Target, a glycoside hydrolase from Mycobacterium gordonae: MQRDTILAARAVSAAFPEIRTIGGVRPDSLKWHPNGQAIDVMIPDPTSAHGKALGDAVMRFAMAHRQQFNINHVIWQQTIHNPDGSSSLMENRGSATQNHMDHVHIATNGGGFPHGGESYRL

Starting nanobody, numbered sequentially along the chain: QVQLVESGGGSVQAGGSLRLSCVASGDIETLVYMGWFRQAPGKEREGVAALRTFTGTTYYADSVKGRFTVSLDNAKNTVYLQMNSLKPEDTALYYCAATSDPYARPLTASDYKYWGQGTQVTVSA

The predicted pose of the binder on its target:
């Protein structure tokens, strides 16, 4: 993963010990995951009131740190959030996973791949 | 910059109650922990109670569990410490503290960046 994406992933894991799985680099038709610029924060029990609140908290945390993480966008519950504070409802893609109802997608502008010895403190 | 202003300290007899308040202002959007620390004369500053601001998860020192309650009013940016069943050993200067560091240990004073001036709590026998 690229520097900004590593920073975001580690910070989310530290702030939310309830999160058990964060996906990173994977094949995708869009550049974000293949290019190491996105993570999927998997929300336990995402349809429950507790799971929805946790997903909201992760989204708010990422957006609160948008300058530090160099955020390009965050997607949660079929809603895309932009670094200027704007948001919009996305088109229905047919499934809970495709509509980001079970994970928080966090995309960064990248910051390059690490060389070792980097600091990831906020 | 974050500013923290405590209030609600005072003197009370053992078994009594006090409620401390801490109003946060400034760049508070990124705060991950807010909490209460105390320092008795001749002792080191110790963690009392804290919460994670994004989830409301609470943390307590063993010495205060069941007696103290930390809470947050997001609308007022105010964290409270309700102190019940007070004992003479609770006598200390109580500090509000906050940090934006998600790696912070919630009851470890050295992991907190922002501090109030403190409010005195005195519990007489």
């Amino acid at each position: 993963m690229q520097r900004d994406t590593i920073l975001a992933a580690r910070a989310v894991s530290a702030a939310f010990p309830e999160i058990r799985t964060i996906g990173g680099v994977r094949p995708d038709s869009l550049k974000w995951h293949p290019n190491g610029q996105a993570i999927d924060v998997m929300i336990p029990d995402p349809t429950s009131a507790h799971g929805k609140a946790l997903g909201d908290a992760v989204m708010r945390f990422a957006m609160a740190h948008r300058q530090q993480f160099n955020i390009n966008h965050v997607i949660w519950q079929q809603t895309i959030h932009n670094p200027d504070g704007s948001s919009s409802l996305m088109e229905n893609r047919g499934s809970a996973t495709q509509n980001h109802m079970d994970h928080v997608h966090i995309a960064t502008n990248g910051g390059g791949f690490p060389h070792g010895g980097e600091s990831y403190r906020l | 910059q974050v500013q923290l202003v405590e209030s609600g300290g005072g003197s009370v007899q053992a078994g009594g109650s006090l409620r401390l308040s801490c109003v946060a202002s400034g760049d508070i959007e990124t705060l991950v922990y807010m909490g209460w620390f105390r320092q008795a004369p001749g002792k080191e500053r110790e963690g009392v109670a804290a919460l994670r601001t994004f989830t409301g998860t609470t943390y307590y020192a063993d010495s205060v569990k069941g007696r103290f309650t930390v809470s947050l009013d997001n609308a007022k940016n105010t964290v409270y410490l309700q102190m019940n069943s007070l004992k003479p050993e609770d006598t200390a200067l109580y500090y509000c503290a906050a940090t934006s560091d998600p790696y912070a240990r919630p009851l470890t004073a050295s992991d907190y960046k922002y501090w109030g001036q403190g409010t005195q709590v005195t519990v007489s026998a």

All structures and binding effects described here were predicted by computation, and none was measured in a laboratory.

## Step 1: Pro102Ala

Predicted binding by the Pro102Ala variant trailed that of the starting design, which remained the working design. Pro102, in the binder's CDR3, had rested against the target's Ala11, Ala14, Ala15, Phe61 and Leu122. With alanine, the complex could not be modelled reliably. The smaller side chain probably covered too little of this nonpolar patch.

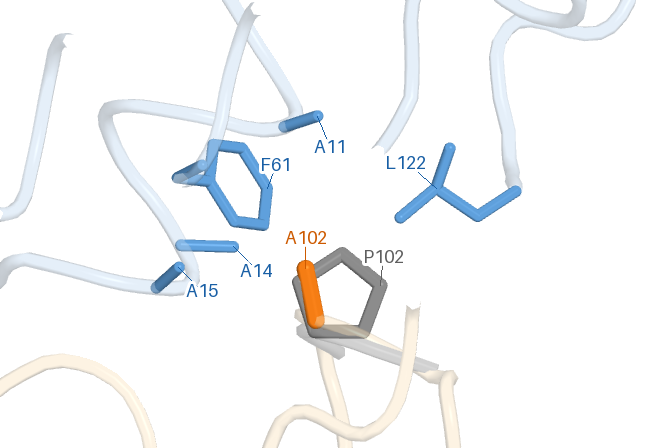
Pro102Ala near the target's Ala11, Ala14, Ala15, Phe61 and Leu122, with the old side chain gray, the new one orange and target residues blue. These views use one predicted model apiece and draw its polar contacts as dashes; the text counts only contacts that most of the models share.

## Step 2: Tyr103Glu

The binder bearing Tyr103Glu was predicted to stick less well than the working design and was set aside. The CDR3 tyrosine had lain against the target's Ala14 and Arg121. Glutamate might in principle have paired with that arginine, but no dependable binding arrangement emerged, suggesting that a charge was a poor substitute for the ring's broad surface.

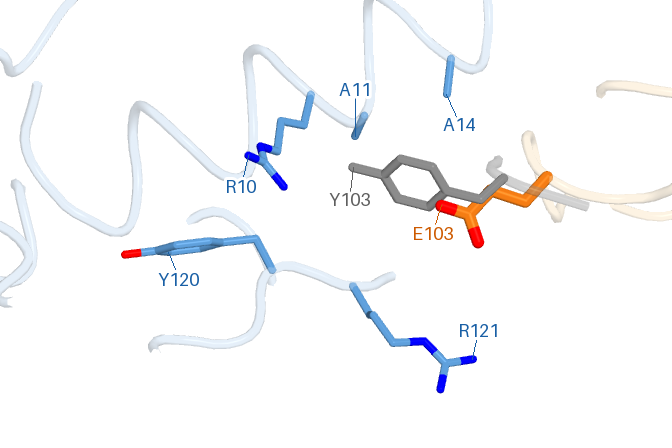
Tyr103Glu beside the target's Ala14, Tyr120 and Arg121.

## Step 3: Pro102Trp

When Pro102Trp was applied, predicted binding rose sharply, and the variant became the working design. Tryptophan kept all of proline's partners and also reached the target's His65 and Phe69, although the binder's Thr30 lost touch with target Ala64. The large indole ring seemed to fill a hydrophobic site between helices that proline had only partly occupied, consistent with the setback for alanine.

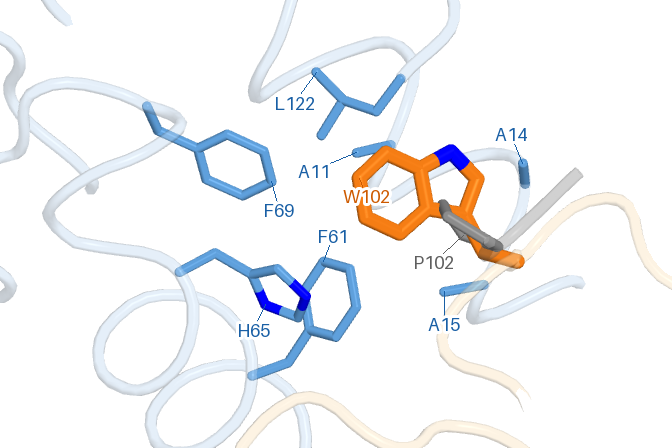
Pro102Trp among the target's Ala11, Ala14, Ala15, Phe61, His65 and Phe69.

## Step 4: Thr55Arg

For Thr55Arg, the computed binding outlook was strongly negative, and the working design kept threonine. This CDR2 residue had leaned on the target's Phe16, whereas the arginine variant could not be placed on the target with confidence. One possible cause was crowding or repulsion from another long, positive side chain in the same binder loop, Arg52.

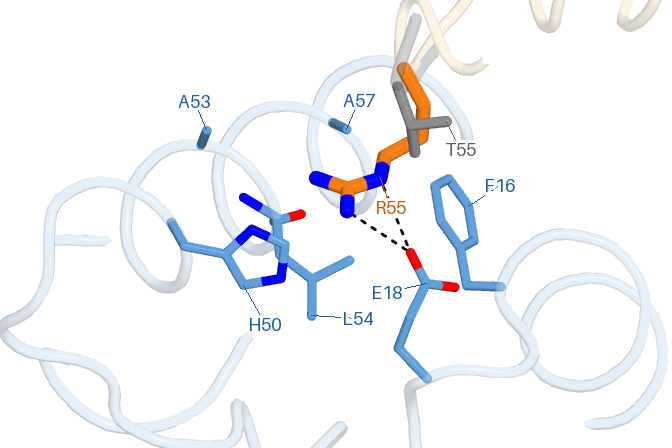
Thr55Arg near the target's Phe16, Glu18, His50 and Leu54.

## Step 5: Phe54Tyr

Phe54Tyr left the binder's predicted hold looser than that of the working design and was dropped. In CDR2, Phe54 had nestled against the target's Phe16, Arg60, Phe61 and Ala64, with a backbone hydrogen bond to Arg60. Tyrosine preserved all but the Ala64 contact, and the salt bridge from binder Glu29 to target Arg66 also disappeared. The added hydroxyl may have fitted poorly in this snug, largely nonpolar site and nudged the binder aside.

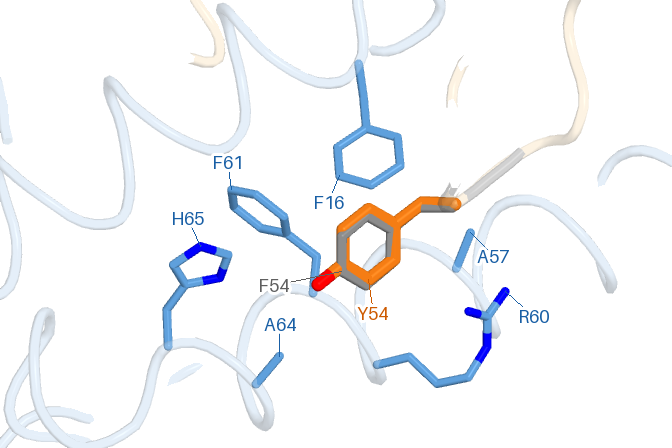
Phe54Tyr among the target's Phe16, Arg60, Phe61 and Ala64.

## Step 6: Leu31Val

In modelled binding, Leu31Val put the binder on par with the working design, so leucine stayed. Neither side chain at this CDR1 position made lasting contact with the target, which probably explained why shortening it mattered so little.

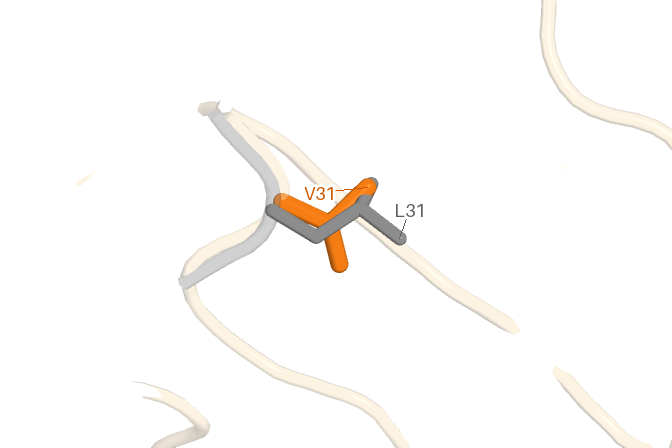
Leu31Val, with no target residue close enough to be drawn.

## Step 7: Tyr33Phe

Predicted binding by the Tyr33Phe variant surpassed that of the working design, and the replacement was carried forward. Neither ring at this CDR1 position touched the target consistently, and the binder's Arg52 actually lost its salt bridge to target Glu18. The contacts therefore did not explain the gain, though removing the hydroxyl may have altered how the binder's loops settled.

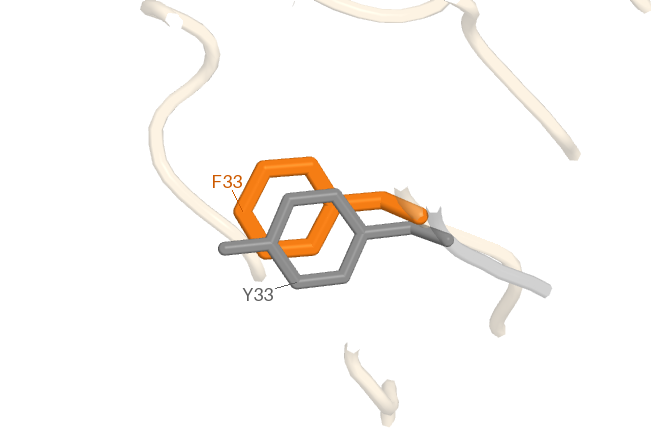
Tyr33Phe, with no target residue near enough to appear.

## Step 8: Thr55Arg

The binder bearing Thr55Arg, now alongside Phe33, was predicted to stick far worse than the working design and was discarded. As before, exchanging the threonine that touched target Phe16 left no trustworthy model of the complex. Arg52 was still present in the binder, so a conflict between the two arginines remained plausible.

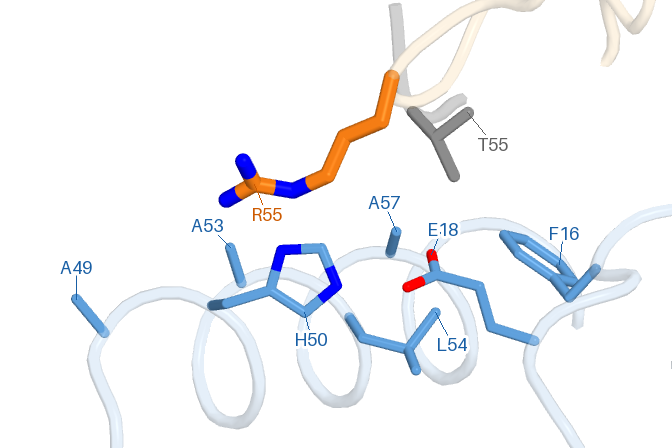
Thr55Arg beside the target's Phe16, Glu18, His50, Ala53 and Leu54.

## Step 9: Pro106Arg

When Pro106Arg was applied, predicted binding stayed about flat, and the working design was unchanged. This CDR3 position had no steady partner on the target with either residue. It apparently tolerated a long, charged side chain without benefiting from it in this setting.

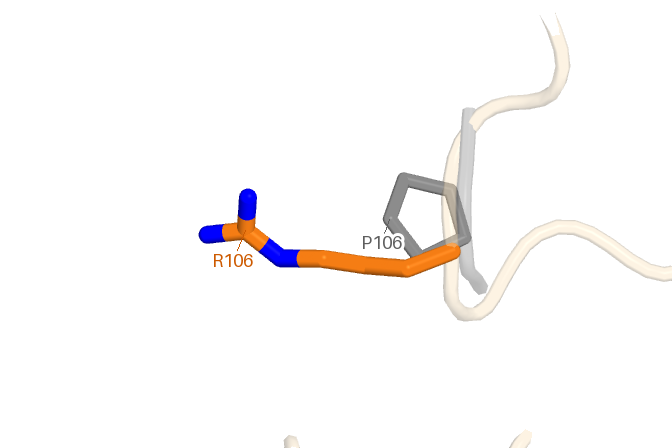
Pro106Arg, with no target residue within drawing range.

## Step 10: Thr30Gly, Arg52Asn, Thr55Arg and Pro106Arg

For Thr30Gly, Arg52Asn, Thr55Arg and Pro106Arg together, the computed binding outlook was positive, and all four entered the working design.

In CDR1, Gly30 traded threonine's close contact with target His65 for a backbone hydrogen bond to that residue. In CDR2, Arg52 had touched the target's Pro17 and hydrogen-bonded to the backbone of Ala14 and Ala15, whereas Asn52 kept only the Ala15 bond. Arg55 retained threonine's contact with Phe16 and added a contact with Leu54, a salt bridge to Glu18 and a hydrogen bond to His50. In CDR3, Arg106 now bonded to the backbone of Ala14, while Trp102 drew away from Ala14 and Ala15.

Alone, Thr55Arg had twice been very unfavorable and Pro106Arg had been neutral. Shortening residue 52 and removing its charge may have let Arg55 reach Glu18 and freed the Ala14 backbone for Arg106. No variant isolated that effect, so the gain belonged to the combination.

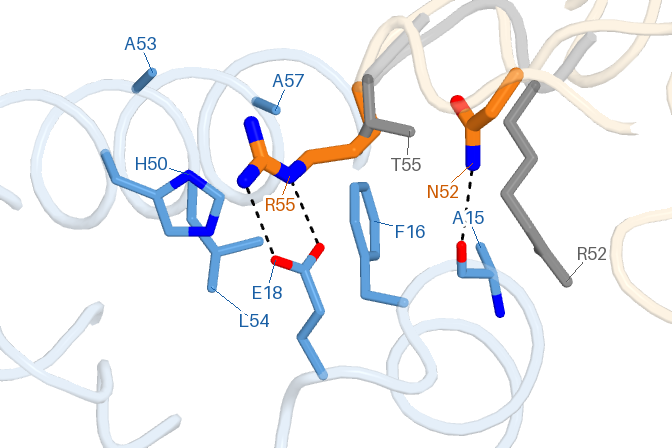
Thr55Arg and Arg52Asn near the target's Ala15, Phe16, Glu18, His50 and Leu54.

## Step 11: Val32Tyr

Val32Tyr loosened the predicted hold relative to the working design and was not kept. The CDR1 valine had sat against the target's Phe61. Tyrosine instead lay against Ala15 and hydrogen-bonded to its backbone, and the binder's Trp102 regained contact with Ala15 too. However, binder Asn52 lost its own bond to that backbone, while Gly30 and Phe54 both lost target His65. The bulkier residue appeared to win its contacts at its neighbors' expense.

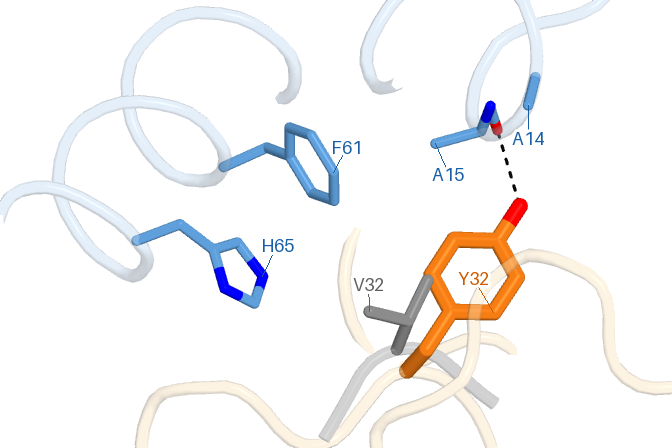
Val32Tyr near the target's Ala14, Ala15, Phe61 and His65.

## Step 12: Gly30Ser

Gly30Ser made the binder roughly equal to the working design in predicted binding, and glycine was retained. Both residues formed the backbone hydrogen bond to the target's His65. Since that bond needed no side chain, a small addition presumably made little difference.

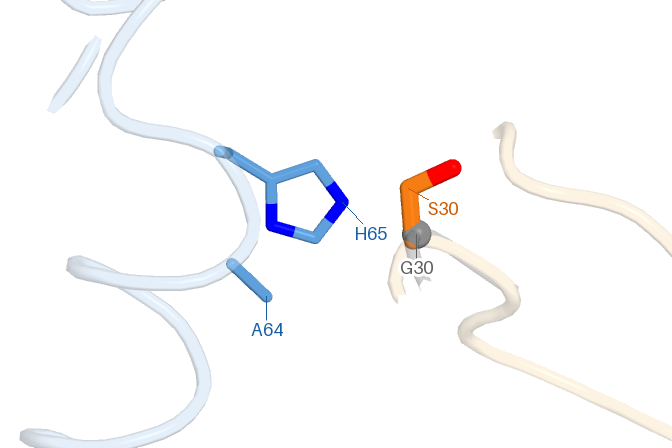
Gly30Ser beside the target's Ala64 and His65.

## Step 13: Phe54Ile

Predicted binding by the Phe54Ile variant fell far behind that of the working design, so phenylalanine stayed. Its ring by then touched the target's Phe16, Arg60, Phe61, Ala64 and His65, and the backbone bond to Arg60 persisted. Isoleucine gave no reliable binding geometry. Hydrophobicity alone seemed insufficient, probably because a branched side chain could not reproduce the ring's flat shape and reach.

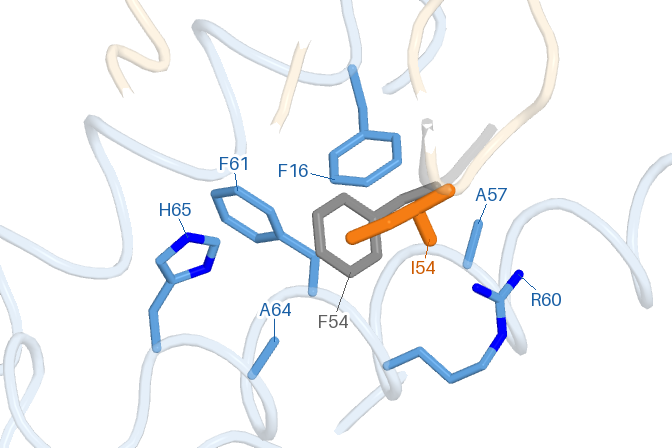
Phe54Ile laid onto the earlier design's pose, near the target's Phe16, Arg60, Phe61, Ala64 and His65.

## Step 14: Asp101Ile

The binder bearing Asp101Ile was expected to stick far worse than the working design and was rejected. The CDR3 aspartate had formed a salt bridge with the target's Arg121, while isoleucine found no stable partner. The binder's Trp102 shifted from target His65 toward Leu7, Arg10 and Ala14, and binder Tyr103 lost Ala14. The charge pair had probably helped to position the whole loop, and the tryptophan's new contacts did not compensate.

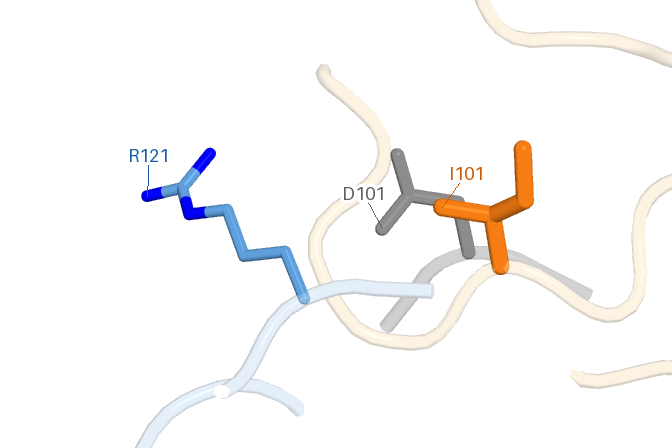
Asp101Ile next to the target's Arg121.

## Step 15: Phe54Val

When Phe54Val was applied, predicted binding dropped steeply, and the working design stood. Like isoleucine, valine yielded no credible complex. It was smaller still, and presumably left much of the site between the target's Phe16 and Phe61 empty.

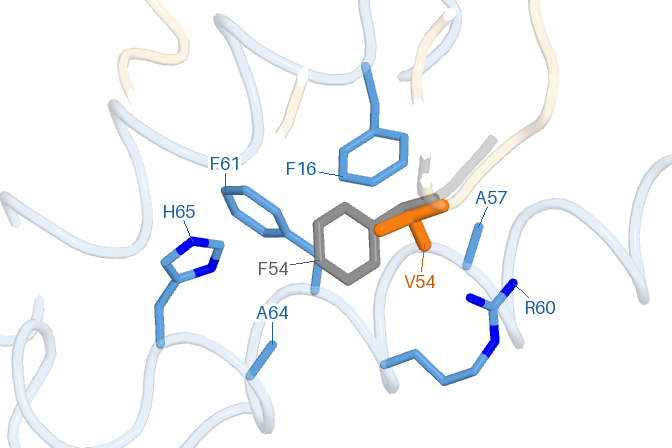
Phe54Val superimposed on the earlier design's pose, near the target's Phe16, Arg60, Phe61, Ala64 and His65.

## Step 16: Tyr103Arg

For Tyr103Arg, the computed binding outlook was negative, and tyrosine was kept. Tyrosine had rested on the target's Ala14, whereas arginine lay against Arg121, bringing two positive charges together. The binder's Asp101 lost its salt bridge, and Trp102 again slid from target His65 toward Leu7, Arg10 and Ala14. Repulsion may have contributed, but glutamate had also fared worse here, so losing the ring was a likely shared cause.

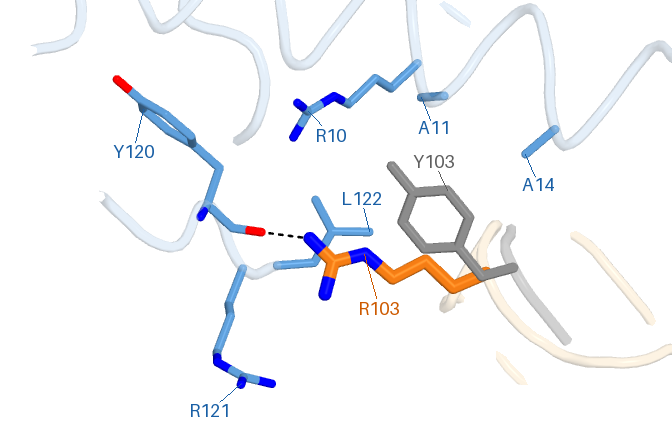
Tyr103Arg near the target's Arg10, Ala14, Tyr120 and Arg121.

## What the predictions favored

The best design came from step 10 and carried Thr30Gly, Tyr33Phe, Arg52Asn, Thr55Arg, Pro102Trp and Pro106Arg. It was predicted to bind far better than the starting nanobody, with a confidently modelled interface.

Final sequence: QVQLVESGGGSVQAGGSLRLSCVASGDIEGLVFMGWFRQAPGKEREGVAALNTFRGTTYYADSVKGRFTVSLDNAKNTVYLQMNSLKPEDTALYYCAATSDWYARRLTASDYKYWGQGTQVTVSA

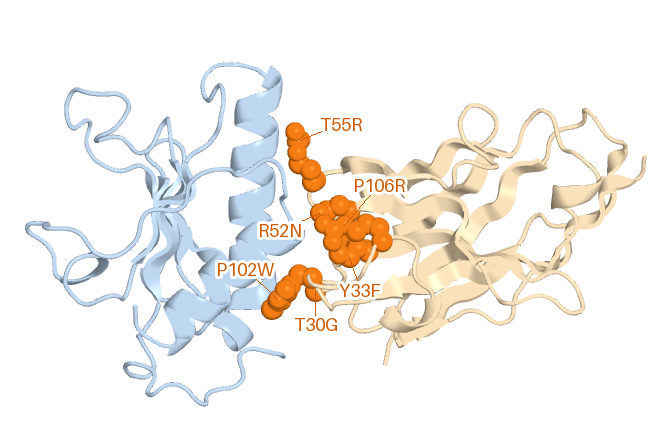
The whole final complex, with the target pale blue, the binder pale orange and side chains that differ from the start as orange spheres.

The predictions favored two aromatic anchors flanking the target's Phe61: tryptophan at binder position 102, which also reached Ala11, His65 and Phe69, and phenylalanine at 54, which also met Phe16 and the helix from Arg60 to His65. They further favored aspartate at 101 opposite target Arg121, tyrosine at 103 against Ala14, and compact valine at 32. Phenylalanine was preferred to tyrosine at 33, for reasons the contacts did not reveal.

At the edges, the binder's Glu29 paired with target Arg66, though it was never varied. Glycine and serine served about equally at 30, as did leucine and valine at 31. Arginine at 55 reached target Glu18 and His50, but was favored only in the company of Gly30, Asn52 and Arg106.

The predictions argued against shrinking either anchor, adding a hydroxyl at 54 or a bulky ring at 32, making 101 hydrophobic, placing either charge at 103, or introducing Arg55 on its own.